# Reading an antibody interface with FerE, one substitution at a time

The starting design is an antibody Fv modelled against FerE, with all three heavy-chain CDR loops and the first and third light-chain loops touching the target.

FerE sequence: MTVYKISLINCMEQTDIECSDDEYIIDAAEKAGVELPYSCRAGACSTCVCLAISGTYDNSDQSFLDDEQISKGYLLACTAYPTSDVTMYTHLEKNLY

Starting design: VH: QVQLQESGPGLVKPSETLSLTCTVSGFTDGFLVIHWVRQAPGKGLEWLGVILDDGSVKYNTPFTSRLTISVDTSKNQFSLKLSSVTAADTAVYYCARFLYRVLYHWGQGTLVTVSS VL: EIVLTQSPDFQSVTPKEKVTITCRASQSVSNFLHWYQQKPDQSPKLLIKHASTLVSGIPSRFSGSGSGTDFTLTINSLEAEDAATYYCQQSYGIPTTFGQGTKLEIK

Folding the sequences together gives this model.
């Protein structure tokens, strides 16, 4: 397993957490004491949506976002595994609509 | 079509603050992600930072002490302030819209010269 | 920081020739490598996104290829209006970085 740095940007603050490639980003955030929004935690809603500005991830477990949203860099933190260091904006559910 | 236009004074004295505005029009997406990039005369492109239209920012490390990027969403205006400028800050400054993981739409750029 | 190295730095070319420009990344950037054209006194213009996807409105004589660390921009049958400086850019890592540029001039 490889551990990556995840940079979470919310309201002009950046928080860095560690997340292994076999761990969902929302779970790693909880372990680090960083509260990210969620509802279903199953990839079926938009509550945990983030926007990636760098890096790669496997979000194949999600079932809410369409192909256009995925191509823009949206991901669901509750079902995403990092495959590199990632920088993302968080708390974006209201911005999705 | 999304259009970006940079504006600000073309001449700034050393040690003062460079202040620029990027006005964005014609967008149909839900929100904006704006990058600032500069290009010194005869040189390549240098990334300065990124802002989301909720005010969340990320700066390139060399600039973190001097750079402020902000937004006024009521006017769709993004601002850049760079303090304590020297001749090394003379450049064309661009704002660009990030979309599809790439800098897709660019403004025309504005030249700022730092000189006494 | 991911360094992008372009080759050549400069090329003087005849119209209708095929031109190839390369970009090498210091580490893998997957397919997050993009190509821009910049004419004098103009802003950069996106030509190719994600290594090989031609942007709408860009002439089909432009193409891109590559993945990982080695990328190529090809201009098939150069036209006089293609005289410009070309930059590659990676959006895989932060900070996003650009190649040093390749200047094409018409003979």

Numbering runs sequentially along each chain. Antibody residues are marked heavy or light, and all others belong to FerE.

Heavy Asp29 forms a salt bridge with Lys72, while heavy Tyr100 and Arg101 hydrogen-bond to Glu68 and the Gly55 backbone, respectively. Heavy Phe98 rests against Ile53, CDR-H2 lies along Ile9, Gln14 and Tyr89, and the light chain meets Ser54 through Thr56. All structures and binding effects here are computed estimates that experiments would have to confirm.

## 1. Heavy Phe31

Q: What does leucine in place of heavy Phe31 do in CDR-H1?

A: It comes out ahead in the prediction and is carried forward. Phenylalanine lies against Leu51, Tyr74 and Asn95, whereas leucine keeps only Asn95. A smaller hydrophobic side chain may fit more comfortably, but the contacts alone do not explain the gain.

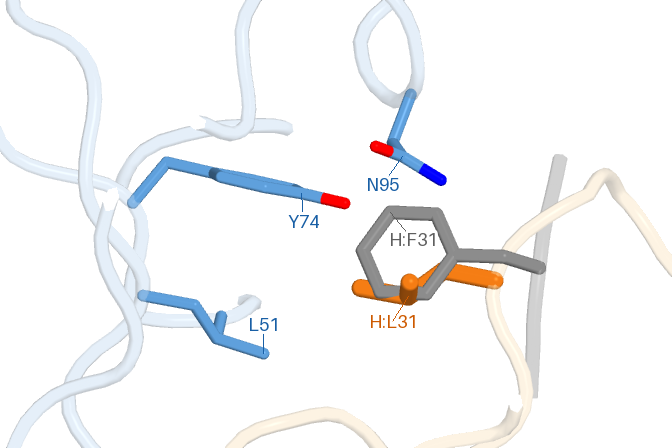
Leucine (orange) in place of heavy Phe31 (gray), with FerE Leu51, Tyr74 and Asn95 in blue. These views use one predicted model apiece and draw its polar contacts as dashes; the text follows the consensus of the predictions, so the two can differ.

## 2. Heavy Arg101

Q: How does lysine in place of heavy Arg101 fare in CDR-H3?

A: Predicted affinity decreases sharply, so arginine stays. It contacts Ala52, Ser54 and Gly73 and hydrogen-bonds to the Gly55 backbone, while the lysine variant cannot be placed reliably. Both are positive, which suggests that the reach and hydrogen bonding of arginine's flat guanidinium group matter.

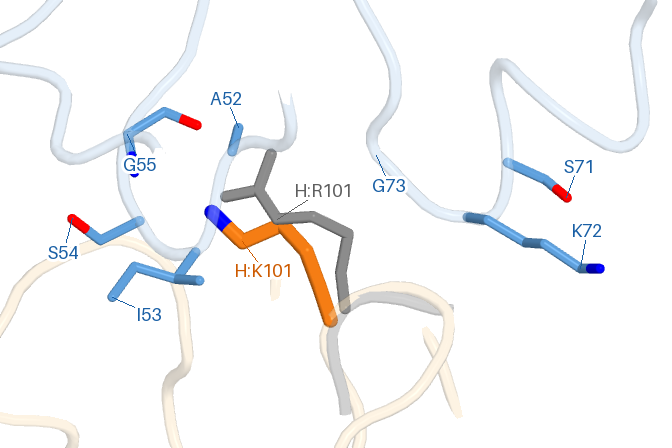
Lysine in place of heavy Arg101, overlaid on the earlier pose, with FerE Ala52 through Gly55 and Ser71 through Gly73.

## 3. Heavy Tyr100

Q: What about arginine in place of heavy Tyr100, next door?

A: This variant falls far behind in the prediction and is dropped. Tyrosine hydrogen-bonds to Glu68 and lies along Glu68, Ser71 and Lys72. With arginine, the binding arrangement becomes uncertain. It could in principle pair with Glu68, but this helix may prefer a neutral ring to another positive charge beside Lys72.

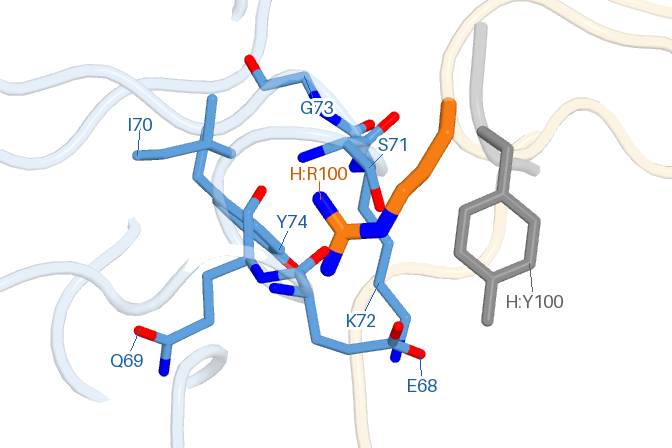
Arginine in place of heavy Tyr100, overlaid on the earlier pose, with FerE Glu68 through Tyr74.

## 4. Heavy Leu52

Q: What follows from isoleucine in place of heavy Leu52 in CDR-H2?

A: The substitution is predicted to be very harmful, and leucine remains. Leucine presses against Tyr89 and hydrogen-bonds to it through its own backbone, while the variant yields no dependable model of the complex. Isoleucine branches closer to the backbone, which may disturb that fit despite its identical mass.

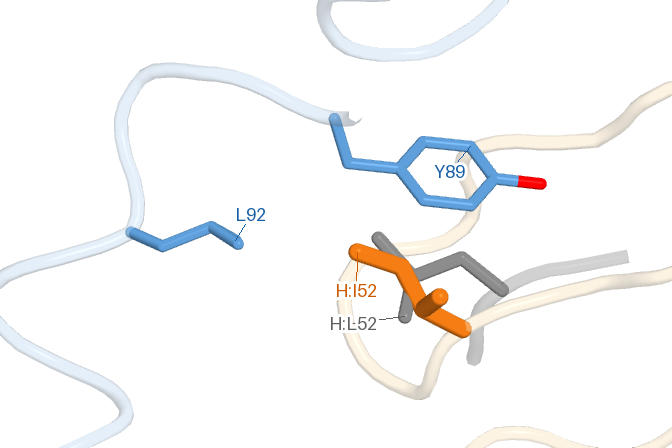
Isoleucine in place of heavy Leu52, with FerE Tyr89 and Leu92.

## 5. Heavy Gly30

Q: How does CDR-H1 take asparagine in place of heavy Gly30?

A: Predicted affinity increases, making this the best design so far. Glycine has no lasting contact with FerE, whereas asparagine hydrogen-bonds to the backbone of Tyr97. The gain plausibly comes from putting a polar side chain within reach of the target.

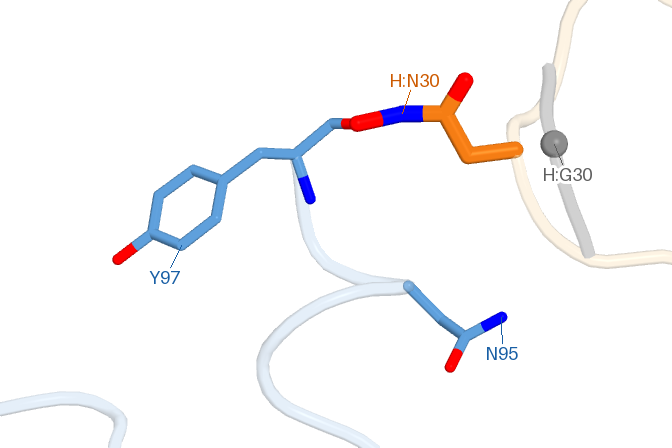
Asparagine in place of heavy Gly30, with FerE Asn95 and Tyr97.

## 6. Heavy Lys58

Q: What happens with leucine in place of heavy Lys58 in CDR-H2?

A: It is predicted to be helpful and is kept. Lysine touches Ile9 and Gln14 and hydrogen-bonds to the latter, while leucine retains only Ile9. Elsewhere, heavy Ser56 gains a hydrogen bond to the Asn10 backbone, and heavy Arg101 loses contact with Ala52 and Ser54. Nonpolar Ile9 may favor an uncharged neighbor enough to outweigh the losses.

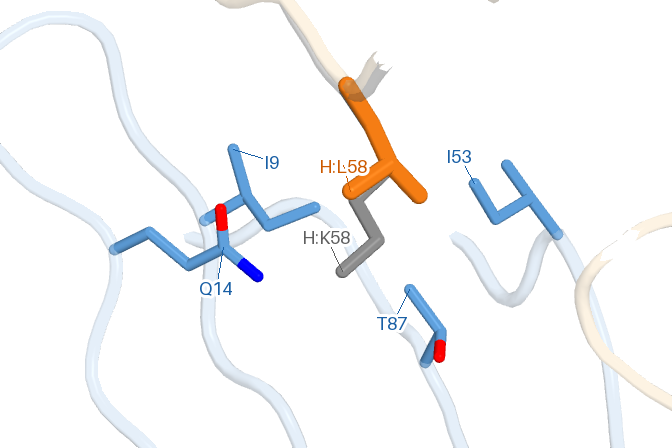
Leucine in place of heavy Lys58, with FerE Ile9, Gln14, Ile53 and Thr87.

## 7. Light Ile94

Q: In CDR-L3, what is the effect of tyrosine in place of light Ile94?

A: The variant comes out behind in the prediction, so isoleucine stays. Isoleucine sits against Ser54, but tyrosine only grazes Ser54 and Thr87. The larger ring apparently cannot settle against these strands as well.

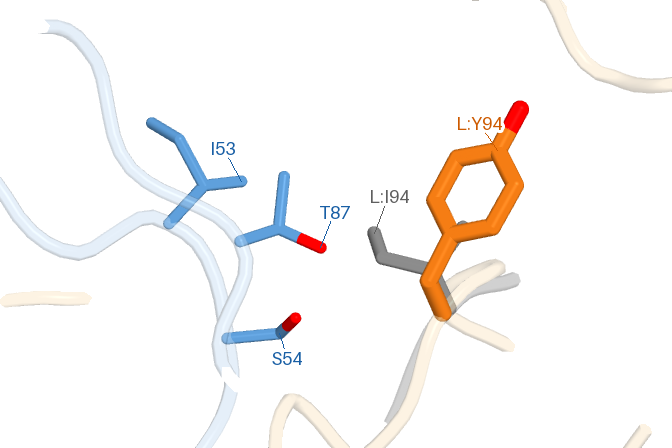
Tyrosine in place of light Ile94, with FerE Ile53, Ser54 and Thr87.

## 8. Light Thr96

Q: And tyrosine in place of light Thr96, in the same loop?

A: Predicted affinity increases, and the substitution is carried forward. Threonine makes no persistent target contact, while tyrosine hydrogen-bonds to the Ile53 backbone. Heavy Phe98 also picks up Leu51, and heavy Arg101 regains Ser54. The ring probably carries its hydroxyl across a gap that threonine cannot span.

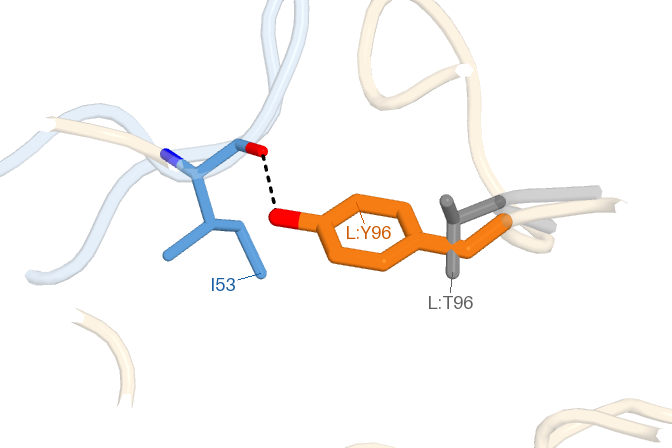
Tyrosine in place of light Thr96, with FerE Ile53.

## 9. Light Ser91

Q: What does threonine in place of light Ser91 do in CDR-L3?

A: The prediction is about level with the best design so far, which keeps serine. Both residues merely skim Ile53, Ser54 and Gly55, so the added methyl group seems to find little to engage.

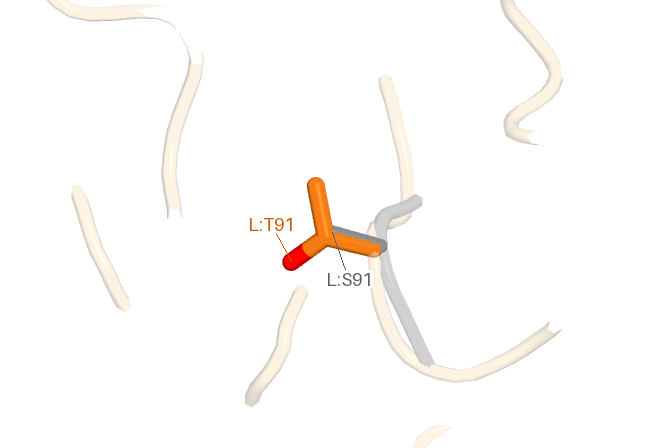
Threonine in place of light Ser91, with no FerE residue close enough to be drawn.

## 10. Heavy Val57

Q: How does alanine in place of heavy Val57 fare in CDR-H2?

A: It is predicted to be harmless, with no clear gain, and is not adopted. Valine brushes Ile9, Gln14 and Tyr89. Alanine's backbone hydrogen-bonds to Gln14, and heavy Asp54 gains contact with Cys11. Valine's extra bulk appears to matter little here.

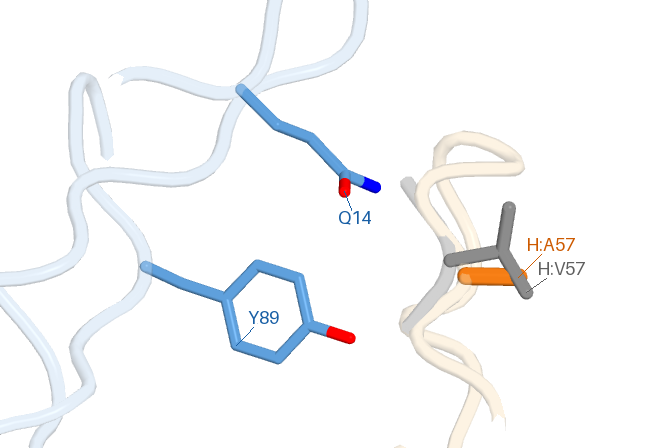
Alanine in place of heavy Val57, with FerE Gln14 and Tyr89.

## 11. Heavy Leu99

Q: What comes of tryptophan in place of heavy Leu99 in CDR-H3?

A: Predicted affinity hardly moves, and leucine stays. Leucine rests against Lys72, whereas tryptophan makes only glancing contact, and heavy Arg101 loses Ser54. The large ring seems to be tolerated without adding useful packing.

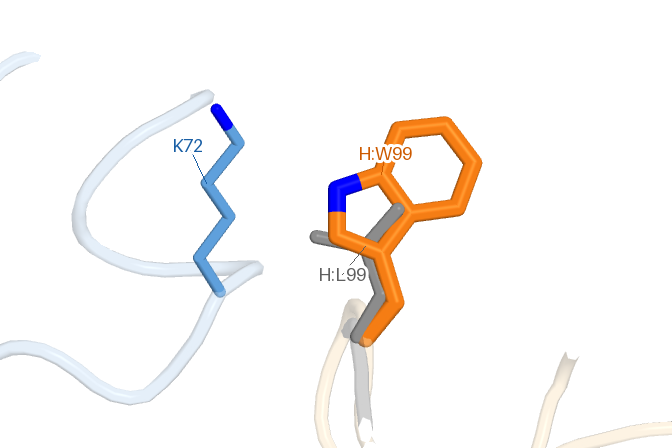
Tryptophan in place of heavy Leu99, with FerE Lys72.

## 12. Light Ser91

Q: Back in CDR-L3, what about asparagine in place of light Ser91?

A: It comes out roughly even in the prediction and is set aside. Like serine, asparagine stays at the fringe of Ile53, Ser54 and Gly55. Heavy Phe98 loses Leu51 and heavy Arg101 loses Ser54 without evident cost, suggesting that those contacts are minor.

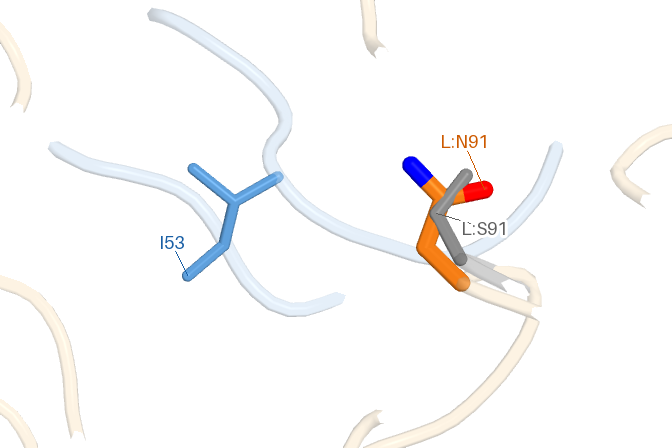
Asparagine in place of light Ser91, with FerE Ile53.

## 13. Heavy Asn30

Q: How does histidine in place of heavy Asn30 compare in CDR-H1?

A: Predicted affinity is essentially unchanged, so asparagine remains. In the best design so far, it touches Asn95 and Tyr97, hydrogen-bonding through its backbone to Asn95 and through its side chain to the Tyr97 backbone. Histidine gives up Asn95 but preserves the Tyr97 interactions, its ring presumably standing in for the amide.

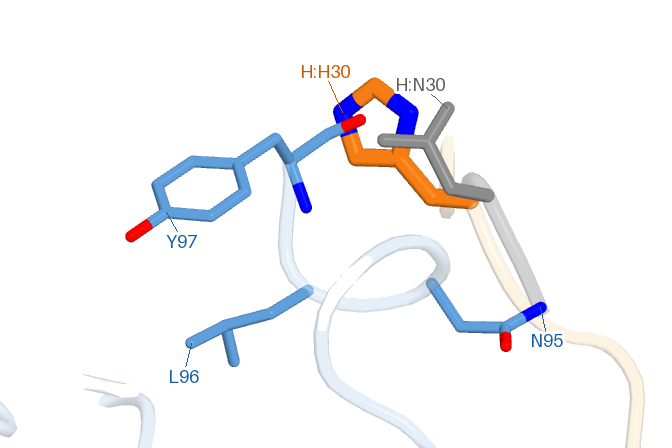
Histidine in place of heavy Asn30, with FerE Asn95, Leu96 and Tyr97.

## 14. Heavy Asn30

Q: What does a negative charge do here, with aspartate in place of heavy Asn30?

A: The substitution is predicted to be neutral and is not kept. Aspartate trades Asn95 and Tyr97 for a salt bridge with Lys72, while heavy Asp29 loses its own bridge to that lysine. Heavy Leu31 gains contact with Leu92, and the heavy Leu52 backbone bonds to Tyr89. The salt bridge has changed hands, and the other gains and losses may cancel.

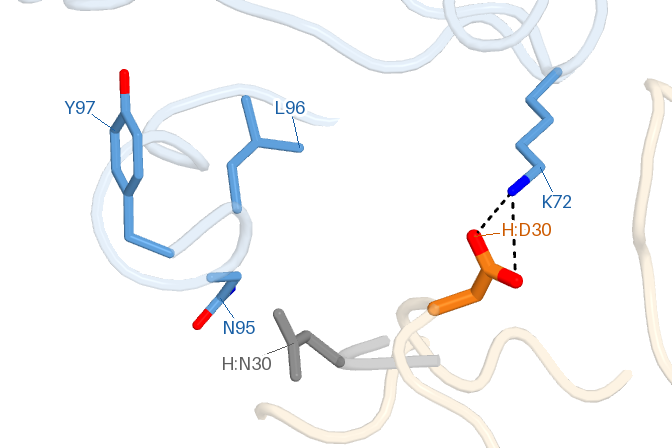
Aspartate in place of heavy Asn30, with FerE Lys72, Asn95, Leu96 and Tyr97.

## 15. Light Tyr92

Q: What happens with leucine in place of light Tyr92 in CDR-L3?

A: The two are about tied in the prediction, and tyrosine stays. Tyrosine leans on Thr56 and Ser84, and leucine on Gly55. Both keep a backbone-to-backbone hydrogen bond with Gly55, which may explain the tolerance.

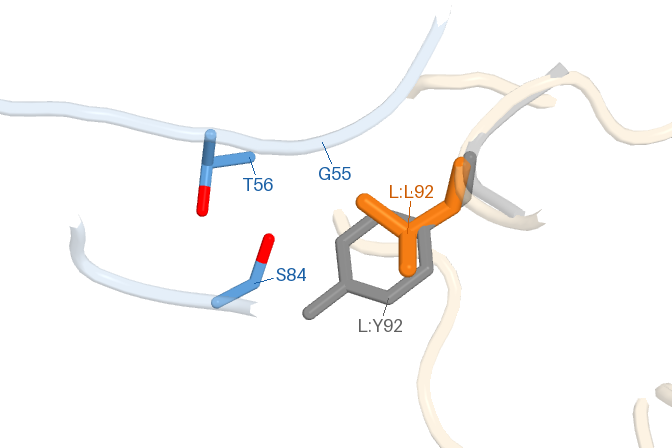
Leucine in place of light Tyr92, with FerE Gly55, Thr56 and Ser84.

## The resulting design and FerE's preferences

The best design overall has leucine in place of heavy Phe31, asparagine in place of heavy Gly30, leucine in place of heavy Lys58 and tyrosine in place of light Thr96. It comes out far ahead of the start in the prediction, with a confidently modelled interface.

Final design: VH: QVQLQESGPGLVKPSETLSLTCTVSGFTDNLLVIHWVRQAPGKGLEWLGVILDDGSVLYNTPFTSRLTISVDTSKNQFSLKLSSVTAADTAVYYCARFLYRVLYHWGQGTLVTVSS VL: EIVLTQSPDFQSVTPKEKVTITCRASQSVSNFLHWYQQKPDQSPKLLIKHASTLVSGIPSRFSGSGSGTDFTLTINSLEAEDAATYYCQQSYGIPYTFGQGTKLEIK

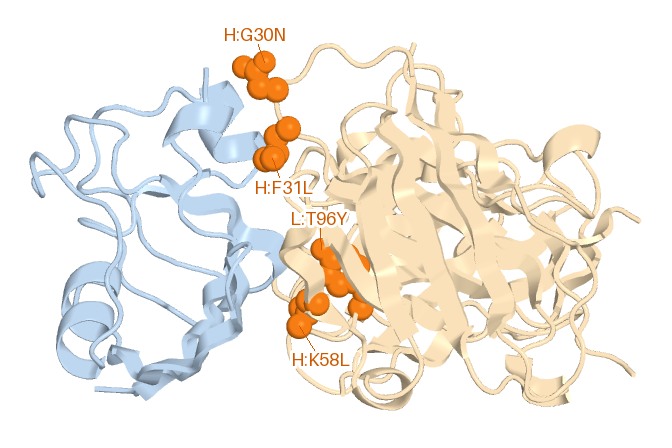
The whole final complex, with FerE in pale blue, the antibody in pale orange and side chains that differ from the start as orange spheres.

The predictions favor an interface built on heavy Tyr100 against the Glu68 helix, heavy Arg101 at the Gly55 backbone and heavy Leu52 against Tyr89. Around these, they favor leucine at heavy 31 and 58, a polar side chain at heavy 30, and tyrosine at light 96 to reach the Ile53 backbone. An aspartate in CDR-H1 pairs with Lys72, but a second beside it brings no further predicted benefit.

Heavy 57 and 99 and light 91 and 92 tolerate the substitutions tried. The predictions argue against tyrosine at light 94 and, more strongly, against arginine at heavy 100, lysine at heavy 101 and isoleucine at heavy 52. At those last two positions, preserving charge or size alone appears insufficient.